Client: The target is the small ribosomal subunit protein bS6 from Cyanophyceae, with this sequence: MTVKRLYETMYILRPDLPDQEADAAIAKYQDFLVQQEAEEITIQHRGRRRLAYDIKGHREGIYIQLNYSAIPTTIEALERSMRLADDVIRYMTIKLEPEAVEESAEDIPDAEAPIEEVDTVVE

The starting minibinder is: GEEEEEEEAEEIYKTAKMDINFLLRAFKYMEEEEYMPELAEDIARVVVDNPRAERYLRKKKRKEKSPRIRKLIDDALKIAEKLREEKKAAQ

Folding the sequences together gives this model.
Amino acid sequence: MTVKRLYETMYILRPDLPDQEADAAIAKYQDFLVQQEAEEITIQHRGRRRLAYDIKGHREGIYIQLNYSAIPTTIEALERSMRLADDVIRYMTIKLEPEAVEESAEDIPDAEAPIEEVDTVVE
Amino acid sequence: GEEEEEEEAEEIYKTAKMDINFLLRAFKYMEEEEYMPELAEDIARVVVDNPRAERYLRKKKRKEKSPRIRKLIDDALKIAEKLREEKKAAQ
């Protein structure tokens, strides 16, 4: 019995893709996951963003986040598809563990100031 | 003008935070024995020319409980320093 695990793939599309081609690429990778029987697929468009550093000569990219449940061979096939395509300039997949929920992306140093949230407002 | 430069820097910083968070999570889920120097190099590239991003990375280190992940951050900072030296030398 093959056990499905939770994965998160972040990939970046070339910024010079026409909107129609970008939408087609996003649909293509979603369809690929469906075809590979991945479950609980969610897609987050993280936006067209200025890159923190150049990737393959680009200073911008379109960030797409996929979250899904799949078996390991599905990830291998997905990443091969992205590696062979000209539309993706970077990709990386994380295998999530059930206890992998850590702090939010907001790395706020609120440890010193939780008091003002007690009983609503300050009198 | 100065307003456009501030907006651009803010966009880059937001991307840098997202990249740093993702790369640290990627390492967190790898096998303990599996060390991937490319992750430290990727993080170094994010912070090498961005002091705000480096400050954010150091803040993440301060909150990080895992010695293994704290070491990755230290390695990335060392690589960033090496990259800065190489850029000067490669002029």

How does it sit?

Consultant: Every structure and binding outcome here comes from computation, with nothing measured. The binder's first helix lies across the target's strands. Its Glu8, Glu11, Ile12 and Thr15 gather around target Arg50, its Asp19 meets target Tyr63 and Arg90, and its Phe22 rests on a largely hydrophobic patch. The second helix reaches target Met92 and the loop bearing Ala52 and Tyr53.

Client: The first round changes arginine 25 to glutamate in the first helix. The arginine forms a salt bridge with target Glu8 and touches Ile94. Does binding go down?

Consultant: Yes, it is predicted to. Glu25 still touches Ile94, but the bridge disappears and the binder shifts, its Leu39 leaving target Met92. Facing one carboxylate with another is probably the cost.

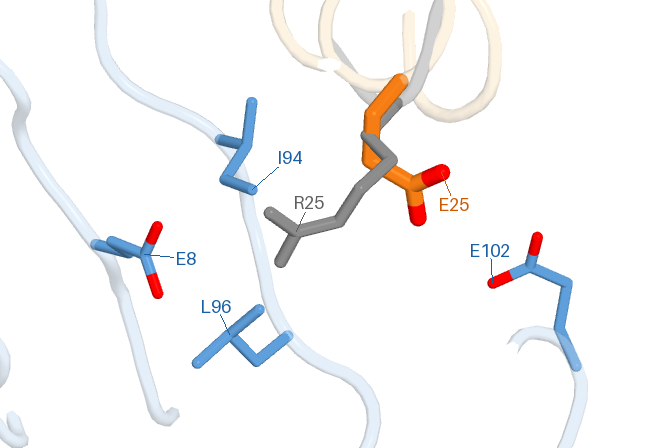
Arginine 25 to glutamate near target Glu8 and Ile94, with the old side chain gray, the new one orange and target residues blue. Throughout, dashed lines are the polar contacts of just the one model drawn; the text follows the consensus of the predictions, so the two can differ.

Client: Binder Glu8 lies against target Arg50 and pairs with its charge. Tell me whether glutamate 8 to isoleucine leaves binding better or worse.

Consultant: Better, as modelled, so this becomes the template, the design that further mutations build on. Ile8 keeps the packing while binder Glu11 picks up the salt bridge. Arginine's long hydrocarbon stem may welcome a nonpolar neighbor, provided an acid still meets its tip.

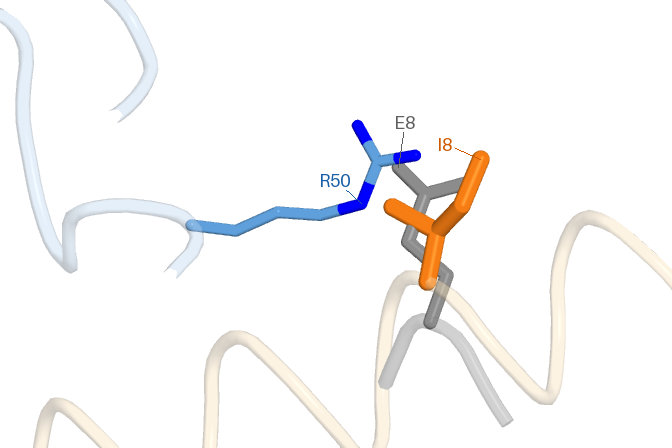
Glutamate 8 to isoleucine beside target Arg50.

Client: In the second helix, Asp42 grazes target Tyr53 and Met92, and Arg45 rests on Tyr53. Do aspartate 42 to glutamate and arginine 45 to lysine together favor binding?

Consultant: The prediction is about level, so the template stays. Glu42 hydrogen-bonds to Tyr53, and Lys45 packs there as arginine does. Both mutations conserve charge, and the added bond brings no evident benefit.

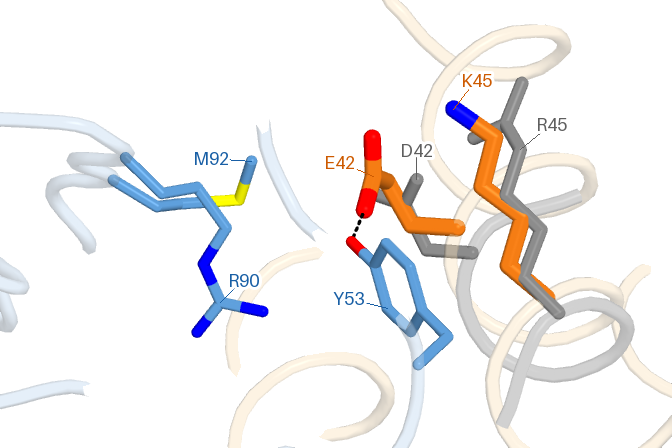
Aspartate 42 to glutamate and arginine 45 to lysine, with target Tyr53, Arg90 and Met92.

Client: Suppose arginine 45 to lysine, at target Tyr53, comes with tyrosine 35 to lysine, in a binder loop without lasting target contact. Does binding drop?

Consultant: No, computed binding holds roughly steady, and neither mutation is kept. Lys35 also stays clear of the target, while Lys45 leans on Tyr53. Either long, positive side chain seems to suit that ring.

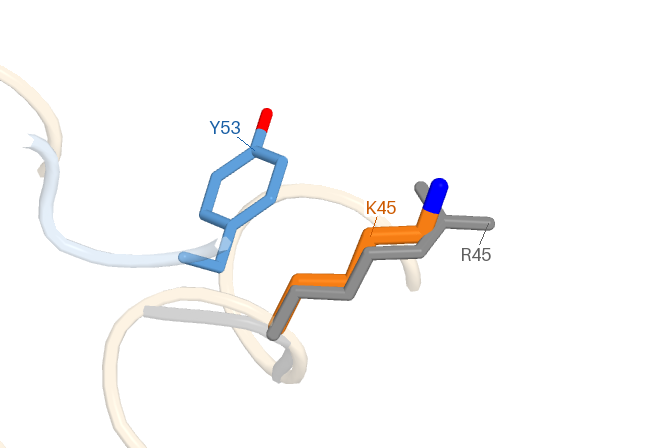
Arginine 45 to lysine at target Tyr53, with the old binder overlaid on the new pose.

Client: Phe22 contacts target Glu8, Met10, Met92 and Ile94, while Val46 in the second helix contacts Ala52 and Tyr53. Is binding better or worse with phenylalanine 22 to methionine plus valine 46 to alanine?

Consultant: Much worse, in the prediction. Met22 holds only Met10, Ala46 hardly reaches its partners, and binder Leu39 loses Met92. Hydrophobic packing thins in both places, so this round cannot apportion the damage.

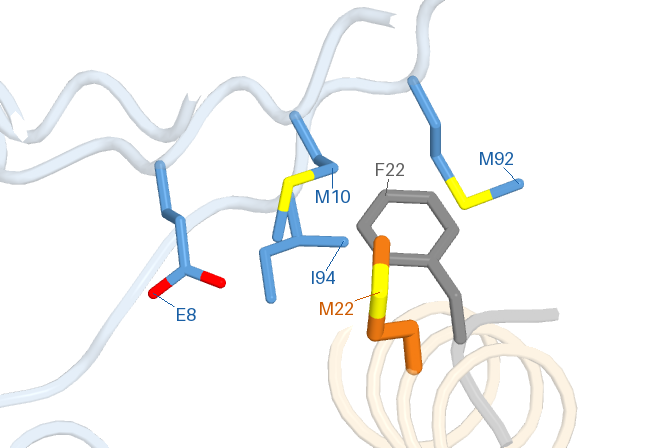
Phenylalanine 22 to methionine among target Glu8, Met10, Met92 and Ile94.

Client: Does phenylalanine 22 to leucine alone, on that same patch, favor binding or disfavor it?

Consultant: The model disfavors it. Leu22 retains Met10, Met92 and Ile94 but misses target Glu8. The binder moves, and its Leu39 again leaves Met92. Hydrophobicity alone seems insufficient, and the broad, flat ring probably covers this surface more fully.

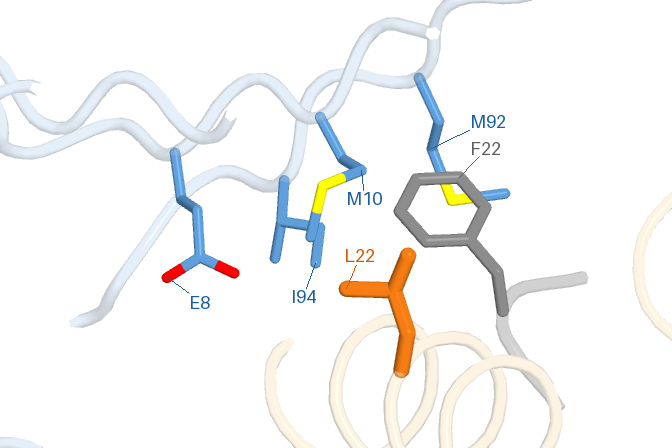
Phenylalanine 22 to leucine among target Glu8, Met10, Met92 and Ile94.

Client: Now take arginine 25 to glutamate, at target Glu8 and Ile94, with leucine 39 to phenylalanine, where the second helix touches Met92. Does binding fall?

Consultant: Yes, predicted binding falls sharply. Glu25 loses the salt bridge, Phe39 finds no stable contact, and binder Tyr29 leaves target Leu96 as the pose moves. The charge reversal probably hurts again, and the ring may add to that, though it is not tested alone.

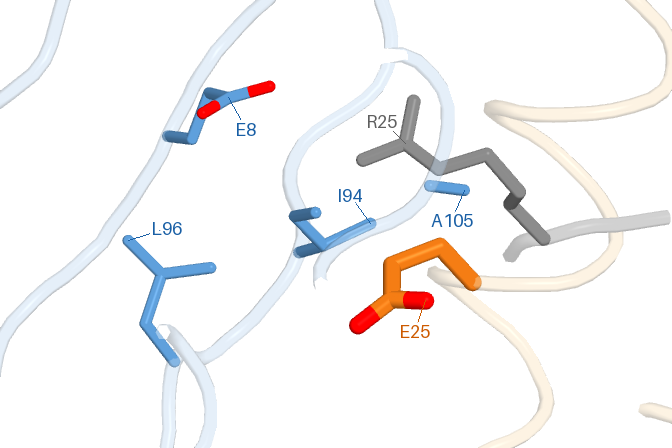
Arginine 25 to glutamate with target Glu8, Ile94 and Leu96.

Client: Ile12 lies on target Arg50, and Val46 on Ala52 and Tyr53. Tell me how isoleucine 12 to tyrosine with valine 46 to phenylalanine compares with the template.

Consultant: It is predicted to bind far worse. No reliable placement emerges, so there are no new contacts to read. Large rings may crowd sites that fit compact, branched side chains, but either mutation could be responsible.

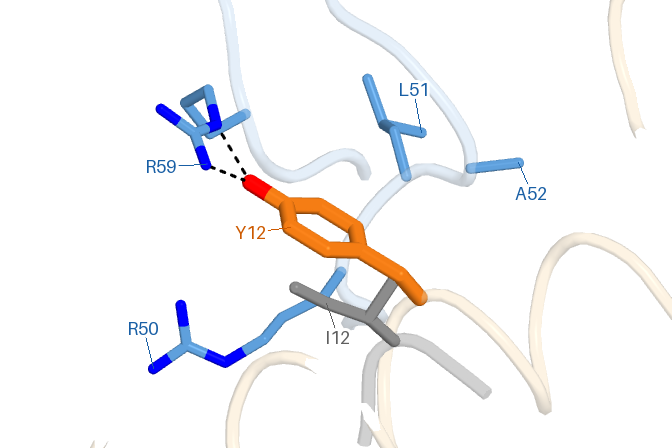
Isoleucine 12 to tyrosine near target Arg50, Leu51 and Ala52.

Client: Does valine 46 to alanine by itself, against target Ala52 and Tyr53, help or hurt?

Consultant: It hurts computed binding, though less than when paired with Met22. Ala46 only brushes those residues, suggesting that valine's branches supply useful packing against the target loop.

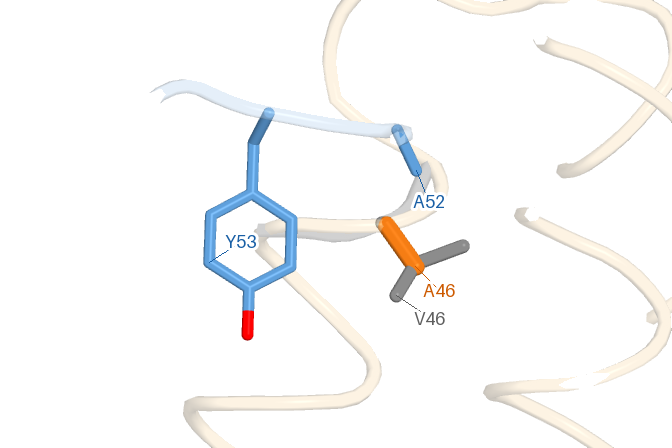
Valine 46 to alanine by target Ala52 and Tyr53, with the old binder overlaid on the new pose.

Client: Glu11 now both packs against target Arg50 and makes the salt bridge. Does binding decline after glutamate 11 to asparagine?

Consultant: Yes, steeply, according to the model. The binder shifts and Asn11 hydrogen-bonds to the backbone of Arg50. A shorter, neutral side chain apparently cannot replace the charge pairing and packing, perhaps especially with position 8 no longer acidic.

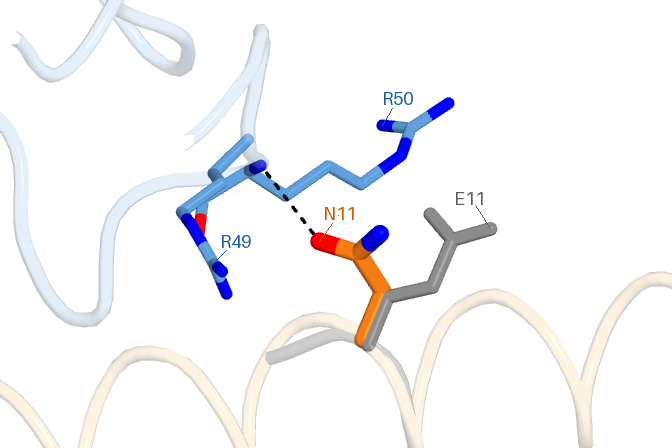
Glutamate 11 to asparagine by target Arg49 and Arg50, with the old binder overlaid on the new pose.

Client: Ala16, in the first helix, makes only glancing contact with target Ala52. Is alanine 16 to tryptophan better or worse?

Consultant: Far worse by prediction, with no trustworthy bound arrangement. There may be no room for an indole between helix and target loop. A light contact need not mean an empty pocket.

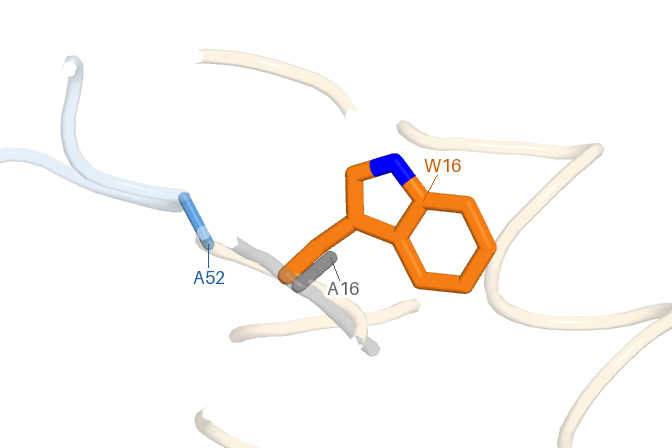
Alanine 16 to tryptophan near target Ala52, with the variant overlaid on the earlier design's pose.

Client: Met18 sits against target Arg49 and Tyr63, while Ala40 in the second helix has no regular target contact. Do methionine 18 to leucine and alanine 40 to valine favor binding?

Consultant: They do in the model, and both enter the template. Leu18 keeps the same partners and Val40 stays off the target. The pose adjusts, and binder Asp19 regains a salt bridge to Arg90 seen in the starting design. The contacts do not reveal which mutation helps.

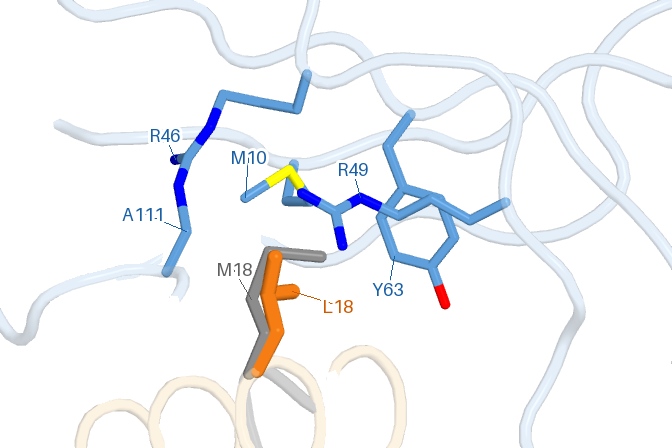
Methionine 18 to leucine near target Arg46, Arg49 and Tyr63, with the old binder overlaid on the new pose.

Client: With Leu18 now on target Arg49 and Tyr63, does leucine 18 to alanine lower binding?

Consultant: Yes, the computed binding is weaker. The binder moves, and Ala18 loses Tyr63 and scarcely reaches Arg49. A methyl group is probably too short to cover the ring and the arginine's stem.

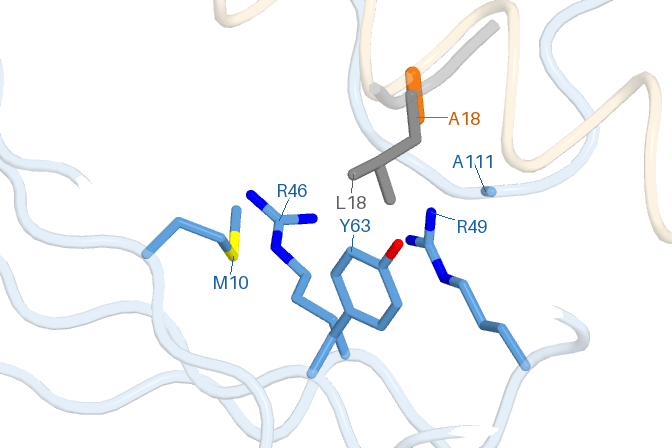
Leucine 18 to alanine near target Arg46, Arg49 and Tyr63.

Client: Lys17 in the first helix has no consistent target partner. Tell me whether lysine 17 to arginine improves or worsens binding.

Consultant: Neither; predicted binding is about equal, and lysine stays. The pose changes, but Arg17 merely skims Glu112 in the target's acidic tail, probably too lightly to matter.

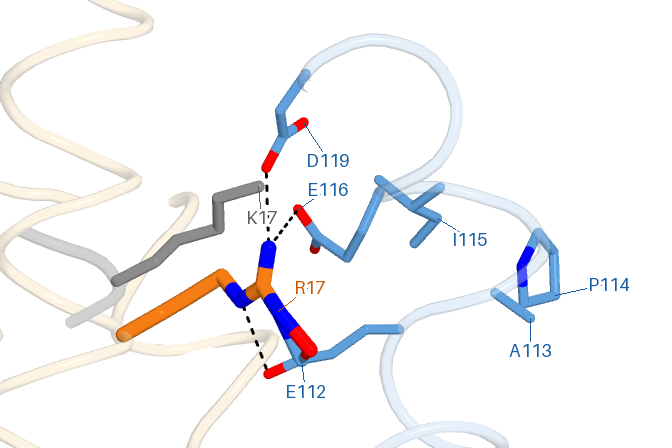
Lysine 17 to arginine beside target residues including Glu112, Glu116 and Asp119.

Client: Asp19 packs with and hydrogen-bonds to target Tyr63 and bridges to Arg90, while Phe22 covers Glu8, Met10, Met92 and Ile94. Do aspartate 19 to glycine and phenylalanine 22 to threonine favor binding or disfavor it?

Consultant: They strongly disfavor it in the prediction, which settles on no dependable pose. Removing a polar anchor and the aromatic ring together plausibly strips the center of the interface, and glycine may loosen the helix. Their separate shares are unknown.

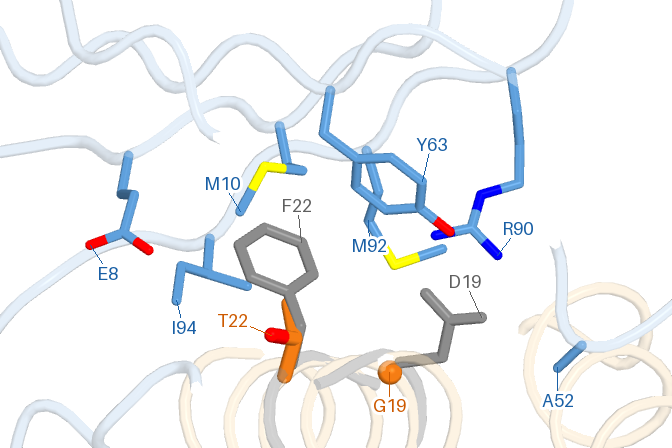
Aspartate 19 to glycine and phenylalanine 22 to threonine near target Tyr63, Arg90, Met10 and Met92, with the variant overlaid on the earlier design's pose.

Client: Does binding go down with leucine 18 to methionine, restoring the original residue against target Arg49 and Tyr63?

Consultant: No, it is expected to stay about level, and leucine remains. Met18 keeps both partners despite a shift in pose, so either sizable hydrophobic side chain seems adequate. This hints that Val40 contributes to the earlier gain, although no direct contact explains how.

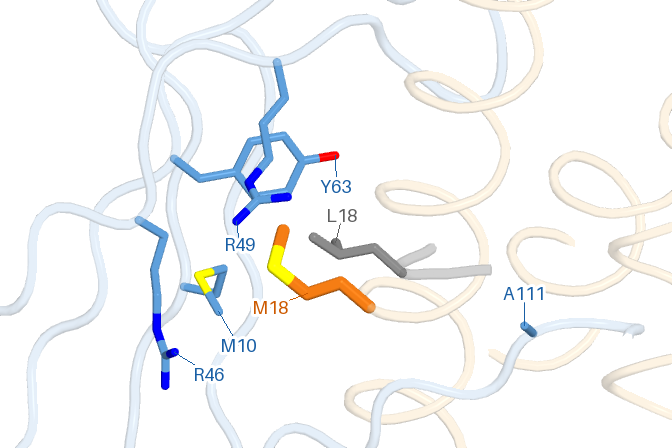
Leucine 18 to methionine near target Arg46, Arg49 and Tyr63.

Client: Ala26, in the first helix, lightly touches target Met92 and Ile94, and Arg45 rests on Tyr53. Is binding better or worse with alanine 26 to glycine plus arginine 45 to lysine?

Consultant: Better, as predicted, and both are kept. Gly26 just brushes Ile94 and Lys45 stays on Tyr53. The binder resettles, and its Asp42 replaces Asp19 in the salt bridge to target Arg90. Earlier pairs containing Lys45 are about level, so losing the methyl at 26 may be what allows a better fit, but neither mutation is isolated.

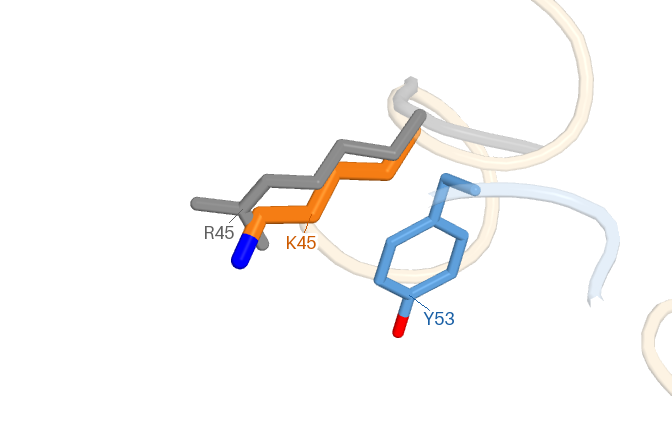
Arginine 45 to lysine against target Tyr53.

Client: Which design is best overall, and what does this target want?

Consultant: The best carries Ile8, Leu18, Gly26, Val40 and Lys45. Its modelled interface is confident, and it is predicted to bind far better than the starting design. Its sequence is: GEEEEEEIAEEIYKTAKLDINFLLRGFKYMEEEEYMPELVEDIAKVVVDNPRAERYLRKKKRKEKSPRIRKLIDDALKIAEKLREEKKAAQ

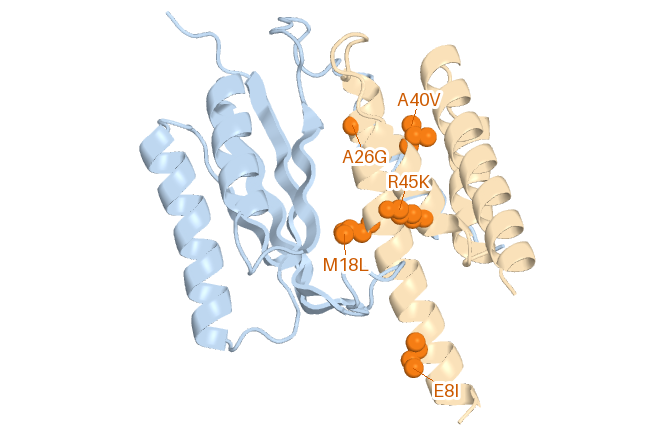
The whole final complex, with the target pale blue, the binder pale orange and side chains that differ from the start as orange spheres.

Consultant: The predictions favor surrounding target Arg50 with nonpolar Ile8 and Ile12 and acidic Glu11, while binder Thr15 hydrogen-bonds to its backbone. They favor phenylalanine at 22 over target Met10, Met92 and Ile94, leucine or methionine at 18 against Arg49 and Tyr63, and valine at 46 against Ala52 and Tyr53.

Around that packing, they favor complementary charge, with binder Arg25 facing target Glu8. The best model also has binder Asp19 bonding to Tyr63, Asp42 meeting Tyr53 and Arg90, and Glu34 pairing with Lys95, though none is tested alone. Either lysine or arginine appears to serve at binder position 45, and 16 and 26 seem best kept small.

The predictions argue against an acid at 25, asparagine at 11, smaller side chains at 22, alanine at 18 or 46, and tryptophan at 16. New aromatic rings at 12, 39 and 46 also warrant caution, although that evidence comes only from paired mutations.